The target is the competence protein ComF from Fusobacterium.

Target sequence: MGELLFCDPCFRTWKEKSLLRYYEGYYYVHLYQEPIRSWIHEYKFRGRRDFGNVFAKWMKKAFWECCRQHEIEVVIPVPIHEERRLERGFNQTEEMLDYLGVSYFRMERRKNTEALYRYSGREDRQEKMEGAFTCPFSLEGKNVLLFDDIVTTGTTMSEMKKAIWKKGKPNKIVIFAFSLSERVKIEQKSRGK

Starting minibinder sequence: MEEEEFKKFFERQYRAQLELFYDDKSVSIFFKGPSYDASGMSPEEIRELFLKQYENFLKYYFD

Structure prediction before any mutation:
Amino acid sequence: MGELLFCDPCFRTWKEKSLLRYYEGYYYVHLYQEPIRSWIHEYKFRGRRDFGNVFAKWMKKAFWECCRQHEIEVVIPVPIHEERRLERGFNQTEEMLDYLGVSYFRMERRKNTEALYRYSGREDRQEKMEGAFTCPFSLEGKNVLLFDDIVTTGTTMSEMKKAIWKKGKPNKIVIFAFSLSERVKIEQKSRGK
Amino acid sequence: MEEEEFKKFFERQYRAQLELFYDDKSVSIFFKGPSYDASGMSPEEIRELFLKQYENFLKYYFD
């Protein structure tokens, strides 16, 4: 019911703008800027769940084209902290996949408190930031798509890739986000030198 | 995208996820909200899940 949030011409205009785009390892649909930024804020932080359906309808052709081009076999949404899931009542990335009608598998995000106390032999906190994600199954030889609503830095995707590789060596990992932040471009330039 | 190409694509997903199911039965498949415990799913139940996914894709693609 995208019609309730947007008039038909407005909805159609943004659907037409919702193209499969690519920047240095990231597929995406829109840059994280106004008005997209404000609409994502309404969805994520103000509980306007009907935005998730609109975003899914806008990105559906780009998402499936990306999956087809890369022969994607397994879709994995970026996990949110369990505490945030309990507070918010939903995971926005999973909800968008639900609207698309895509089956997916779940990776886990380590709770900082449990990890710290369980390994509280006074280990380096930097080492504990590594391994923030766990992949409970092997993706050996698979074509994998990682999905997020917003990619703001490359750190989350890098850590998820590490967790996947610990369990097996996928044939490829493709990153697809609804929105890509300009911050990713700035970070990439700093590293690529 | 041709309908036959879509069918081949979803059959690939089905086979890959079936392999995942047999390799590690602790895995869960999530679809439209509820989770499905892969350790408890028969191959037929997995096949039905992917047929529903294919039907949903056709609706979204042509909507």

All structures and binding outcomes described here are computed predictions, not measurements.

## Variant 1: Q17H

Gln17, in the binder's first helix, hydrogen-bonds to target Ser103 and rests against target Phe105. With histidine here, the binder is predicted to bind more weakly than its parent, the best design so far. No reliable complex emerges; the rigid ring may be unable to reproduce glutamine's hydrogen bond.

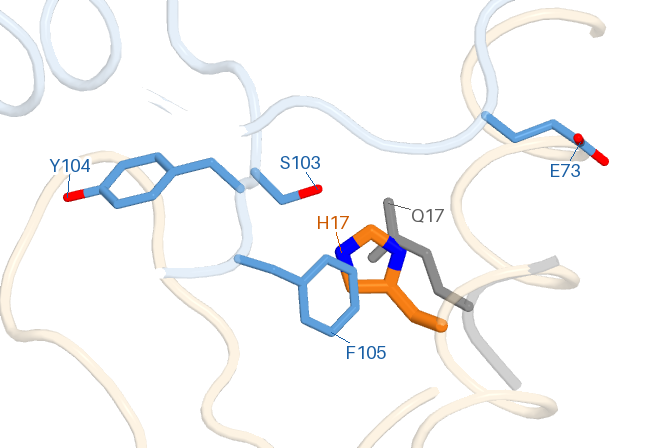
Q17H near target Glu73, Ser103 and Phe105, with the old side chain gray, the new one orange and target residues blue. Each close-up shows one of several predicted models, with close polar atoms joined by dashes; a bond that most other predictions lack is treated as absent in the text.

## Variant 2: G33Y

The backbone of binder loop residue Gly33 hydrogen-bonds to target Asp98. Computed binding goes down with tyrosine, and the binder's placement becomes uncertain. The loop may need glycine's flexibility or small size.

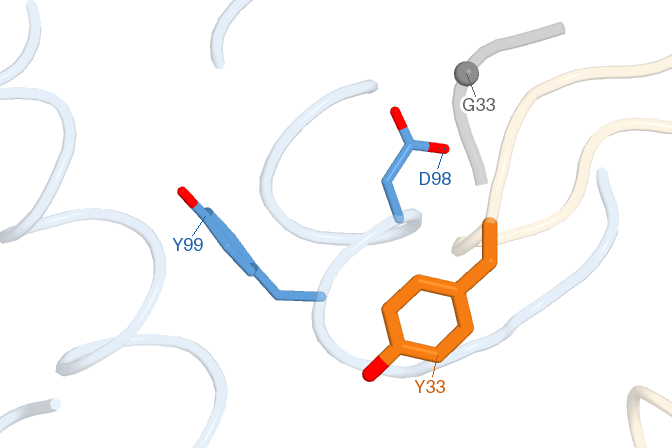
G33Y, overlaid on the parent's pose, near target Asp98 and Tyr99.

## Variant 3: A16I/Y61S

Ala16, in the binder's first helix, sits against target Glu73 and Lys142, while Tyr61, in its second, grazes target Lys60 and Lys61. The variant is predicted to bind much more weakly and has no dependable pose. Isoleucine may crowd the interface, although either mutation could be responsible.

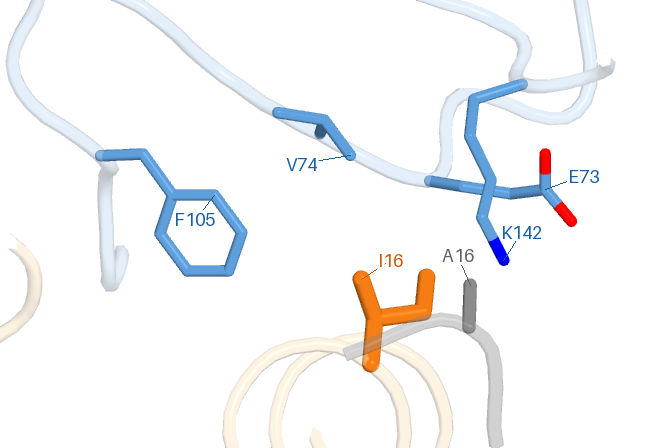
A16I among target Glu73, Val74, Phe105 and Lys142.

## Variant 4: F9Y

In the binder's first helix, Phe9 contacts target Trp64, Cys67 and Ile72. Computed binding goes up with tyrosine, and this variant becomes the parent. Tyr9 keeps those contacts, reaches target Arg68 and Glu71, and hydrogen-bonds to the backbone of target Ile72. The added hydroxyl probably anchors a ring that already fits. The binder also shifts, bringing its Phe6 against target Trp64 and Arg68 and breaking the backbone bond between its Phe30 and target Tyr104.

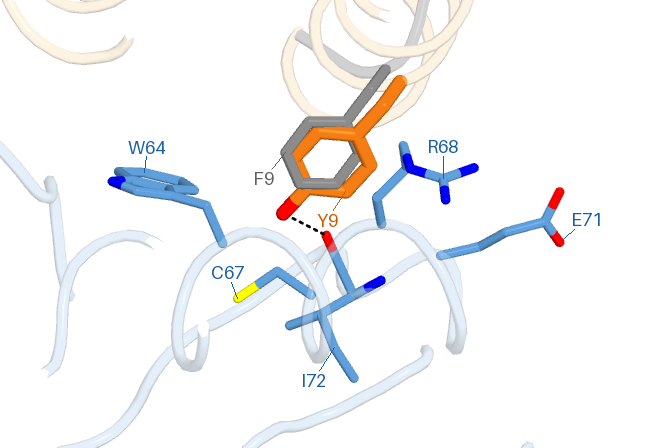
F9Y with target Trp64, Cys67, Arg68, Glu71 and Ile72.

## Variant 5: F10W/F21M

The binder's first-helix residues Phe10 and Phe21 touch target Trp64 and Phe105, respectively. Replacing both sends computed binding sharply down. Met21 retains its contact, but Trp10 finds no stable partner, and binder Arg12 loses its salt bridge to target Glu71. The larger ring may fit poorly at position 10.

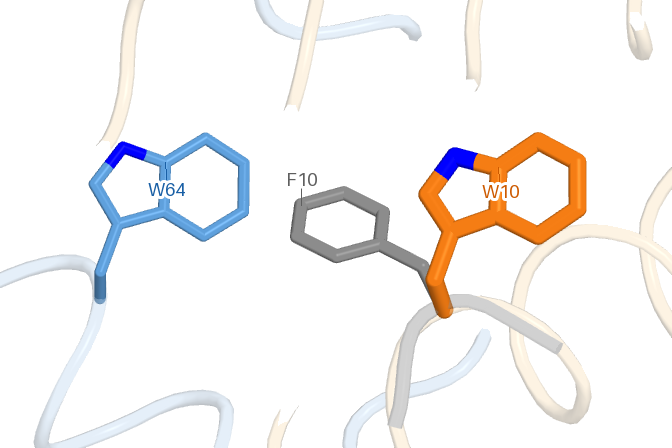
F10W and target Trp64.

## Variant 6: R12K/A16G

On the binder's first helix, Arg12 forms salt bridges with target Glu71 and Glu73, and Ala16 meets target Glu73 and Lys142. This pair is predicted to bind far more weakly, with no trustworthy pose. Lysine may bridge two carboxylates less well, while glycine removes a methyl group and may loosen the helix.

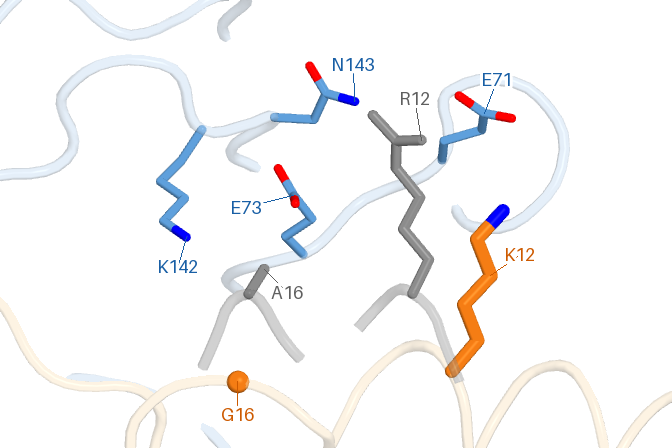
R12K/A16G near target Glu71, Glu73 and Lys142.

## Variant 7: E19F/F30L

Glu19, in the binder's first helix, forms a salt bridge with target Lys142. Phe30, in its first strand, pairs with the backbone of target Arg106 and touches target Glu108, Pro136 and Phe137. Computed binding drops steeply, and the new contacts cannot be assigned. Losing either the charge pair or the strand's aromatic ring could contribute.

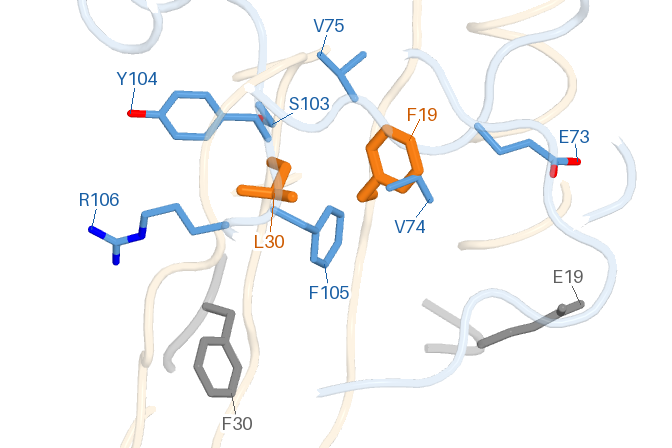
E19F/F30L, overlaid on the parent's pose, with target Glu73 to Val75 and Ser103 to Arg106.

## Variant 8: F6W/A16V

Binder Phe6, early in the first helix, lies against target Trp64 and Arg68, and binder Ala16 against target Glu73 and Lys142. With both enlarged, the design is predicted to bind much more weakly. It cannot be placed reliably, perhaps because one or both sites lack room.

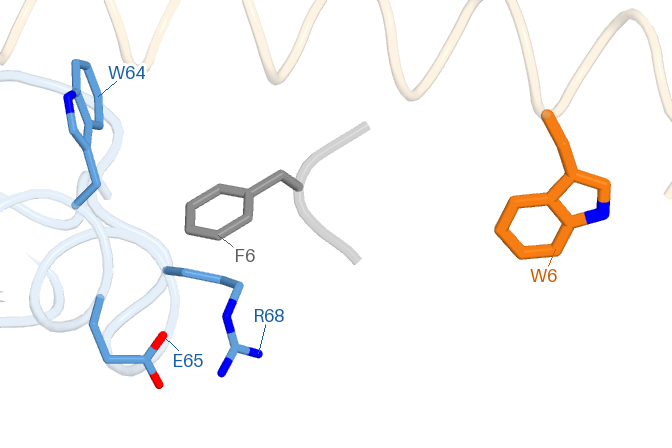
F6W, overlaid on the parent's pose, near target Trp64, Glu65 and Arg68.

## Variant 9: S35K

Ser35, in the binder's second strand, has no lasting contact with the target. Lysine brings computed binding down. It also finds no partner, while binder Tyr9 loses contact with target Arg68 and Glu71. The local contacts do not explain this result.

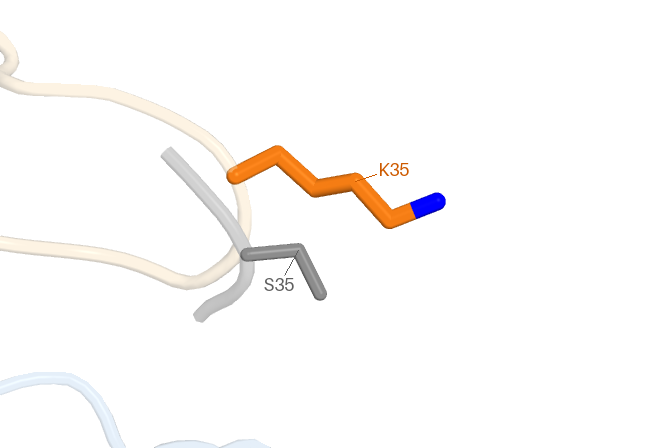
S35K, with no target residue close enough to draw.

## Variant 10: E5D/R12A

Salt bridges join the binder's first-helix Glu5 to target Arg68, and its Arg12 to target Glu71 and Glu73. Computed binding falls markedly, leaving no credible pose. Shortening one charged side chain and removing the other plausibly disrupts these pairings.

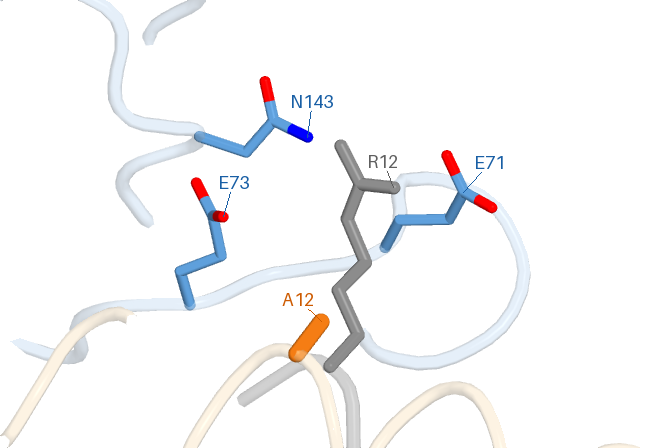
R12A near target Glu71, Glu73 and Asn143.

## Variant 11: F6Y/F30Y

Binder Phe6 contacts target Trp64 and Arg68; binder Phe30 pairs with target Arg106 through the backbone and touches target Glu108, Pro136 and Phe137. The variant is predicted to bind more tightly, and both mutations are carried forward.

Tyr6 keeps its packing and adds hydrogen bonds to the target backbone at Trp64 and Glu65. Tyr30 restores backbone pairing with target Tyr104, lies against it and target Arg106, and hydrogen-bonds to the latter. Either tyrosine may help by adding polar bonds to aromatic packing.

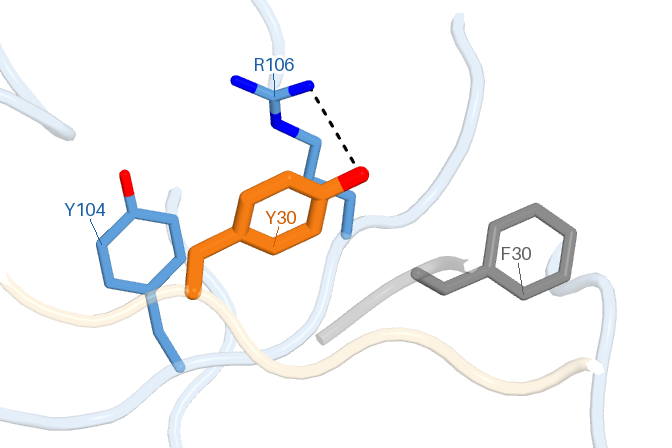
F30Y near target Tyr104 and Arg106, with the earlier binder overlaid on the new pose.

## Variant 12: F31W/P34K

Phe31, in the binder's first strand, touches target Gly101 and Ser103, while Pro34, in its second, has no stable partner. Computed binding goes up, making this the new parent. Trp31 extends the packing to target Val102 and hydrogen-bonds to the backbone of target Gly101, although binder Tyr30 loses its bond to target Arg106. Lys34 makes no lasting contact, so the larger ring and its NH donor are the likelier cause, though neither mutation is tested alone.

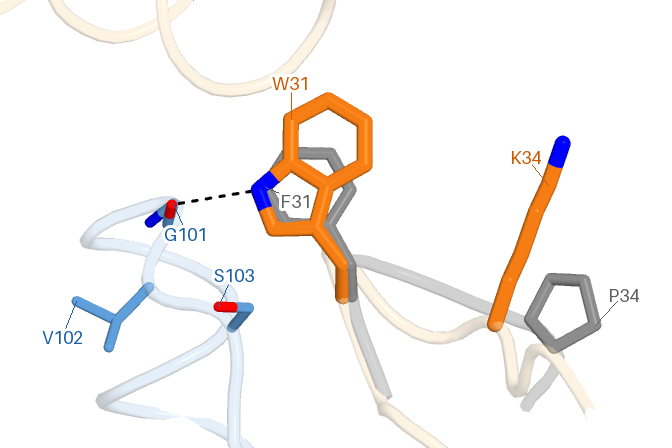
F31W/P34K with target Gly101, Val102 and Ser103.

## Variant 13: Y60F/Y61V

In the binder's second helix, Tyr60 makes a backbone hydrogen bond to target Lys60, and Tyr61 rests on target Lys61 and Trp64. The double mutant is predicted to bind more weakly. Phe60 touches target Lys60 and Leu100 without that bond, Val61 disengages, and binder Tyr6 loses its hydrogen bonds. This suggests a looser fit around target Trp64.

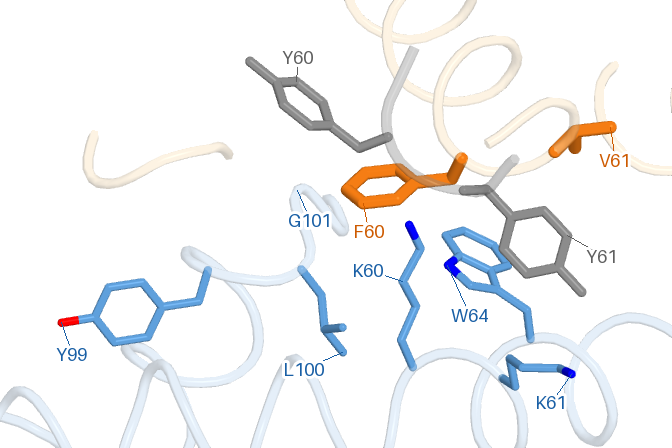
Y60F/Y61V near target Lys60, Lys61, Trp64 and Leu100.

## Variant 14: E19M/Q53D

Binder Glu19 pairs with target Lys142, and Gln53, in the binder's second helix, hydrogen-bonds to target Ser103. Computed binding goes down sharply. Neither replacement holds a target contact, and binder Tyr6 loses its hydrogen bonds. Methionine lacks the charge for a salt bridge, and aspartate may be too short to reach.

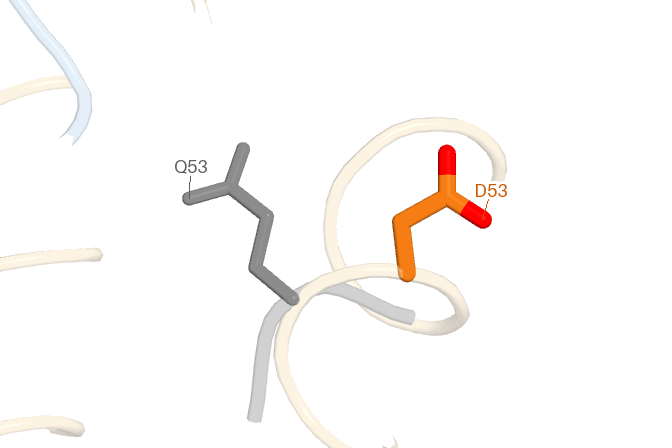
Q53D, with the parent overlaid on the new pose and no target residue close enough to draw.

## Variant 15: F10I/V27Y

Binder Phe10 meets target Trp64, while binder loop residue Val27 nestles against target Phe105 and Phe137. The result is predicted to bind far more weakly. Both replacements keep these partners, so the local contacts explain little, but binder Tyr6 loses its hydrogen bonds, possibly reflecting an altered fit.

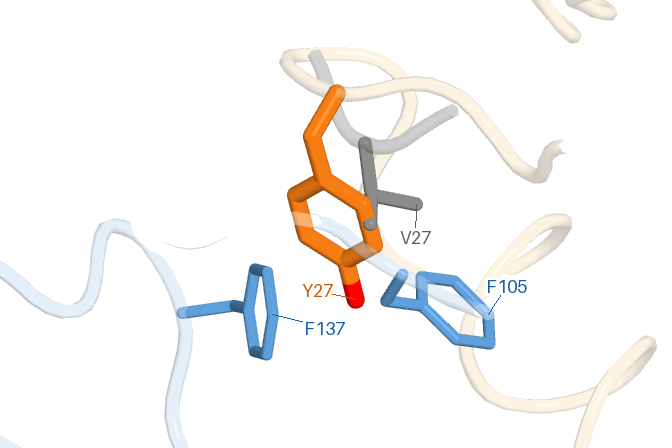
V27Y with target Phe105 and Phe137.

## Variant 16: V27R

Here binder Val27, which contacts target Phe105 and Phe137, changes alone. Computed binding falls steeply. Arg27 finds no stable partner, the binder shifts, and its Arg12 loses the salt bridge to target Glu73. A long, charged side chain probably suits this hydrophobic patch poorly.

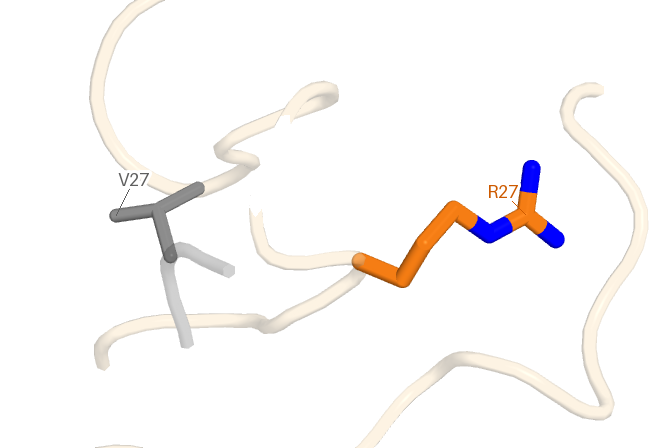
V27R, with the parent overlaid on the new pose and no target residue near enough to show.

## Variant 17: R12I/Q53Y

Binder Arg12 bridges target Glu71 and Glu73, and binder Gln53 hydrogen-bonds to target Ser103. Computed binding is essentially unchanged, and the parent is retained. Ile12 touches target Glu71 but forfeits the salt bridges. Tyr53 contacts target Trp64, Val102 and Ser103, hydrogen-bonding to the serine's backbone and side chain. These gains may offset the loss at position 12.

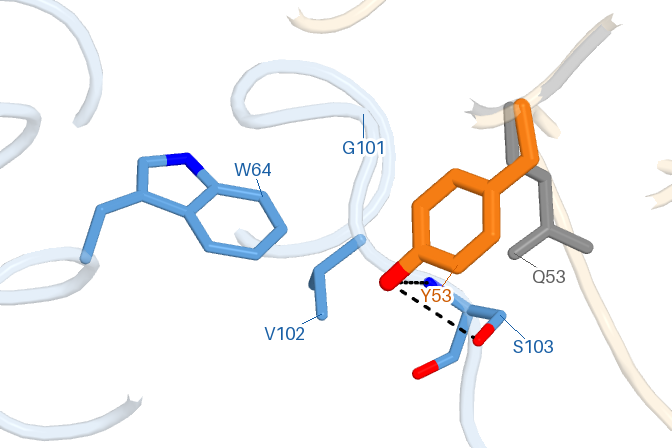
Q53Y among target Trp64, Gly101, Val102 and Ser103.

## Variant 18: F21Y/V27Q

Binder Phe21 only brushes target Phe105, whereas binder Val27 sits against both that ring and target Phe137. This variant is predicted to bind much more weakly. Tyr21 gains hydrogen bonds to target Ser103 and Tyr104, but Gln27 disengages and the binder shifts. As with V27R, lost hydrophobic packing is a plausible cause, though Tyr21 may contribute.

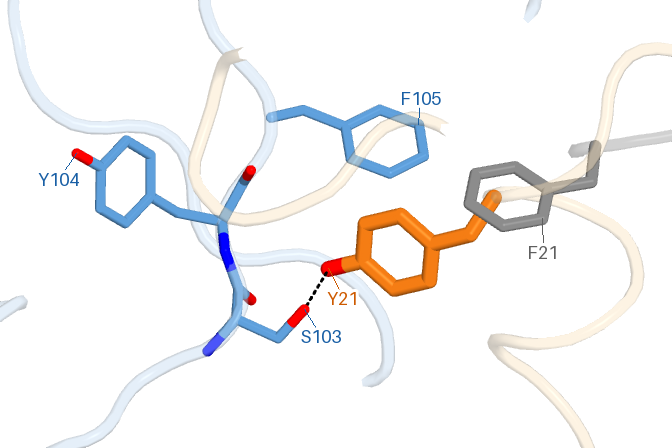
F21Y near target Ser103, Tyr104 and Phe105.

## The final design

The best design overall is variant 12, which carries F6Y/F9Y/F30Y/F31W/P34K. Its interface is modelled with confidence, and it is predicted to bind far more tightly than the starting design.

Final sequence: MEEEEYKKYFERQYRAQLELFYDDKSVSIYWKGKSYDASGMSPEEIRELFLKQYENFLKYYFD

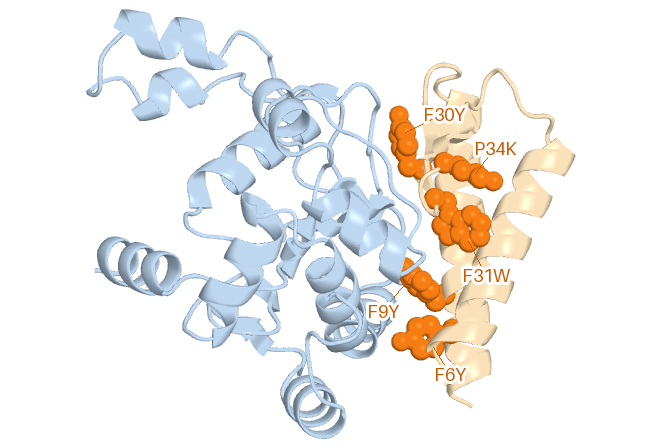
The final complex, with the target pale blue, the binder pale orange and side chains that differ from the start as orange spheres.

The predictions favor aromatic binder residues that both pack and hydrogen-bond to the target backbone: Tyr6 and Tyr9 beside target Trp64 to Ile72, and Tyr30 and Trp31 along target Gly101 to Arg106. Only Tyr9 is supported by a single mutation.

They also favor keeping the binder's compact, hydrophobic Val27 against target Phe105 and Phe137, along with its Gln17, Gly33 and Ser35. Paired mutations suggest, less firmly, retaining the binder's small Ala16, aromatic Phe10 and Tyr61, acidic Glu19, and a side chain at position 53 that reaches target Ser103. Binder Arg12 complements target Glu71 and Glu73, but may be replaceable when contacts are gained elsewhere. The changes to avoid are long or polar residues at position 27 and, more tentatively, branching at 16 and tryptophan at 6 or 10.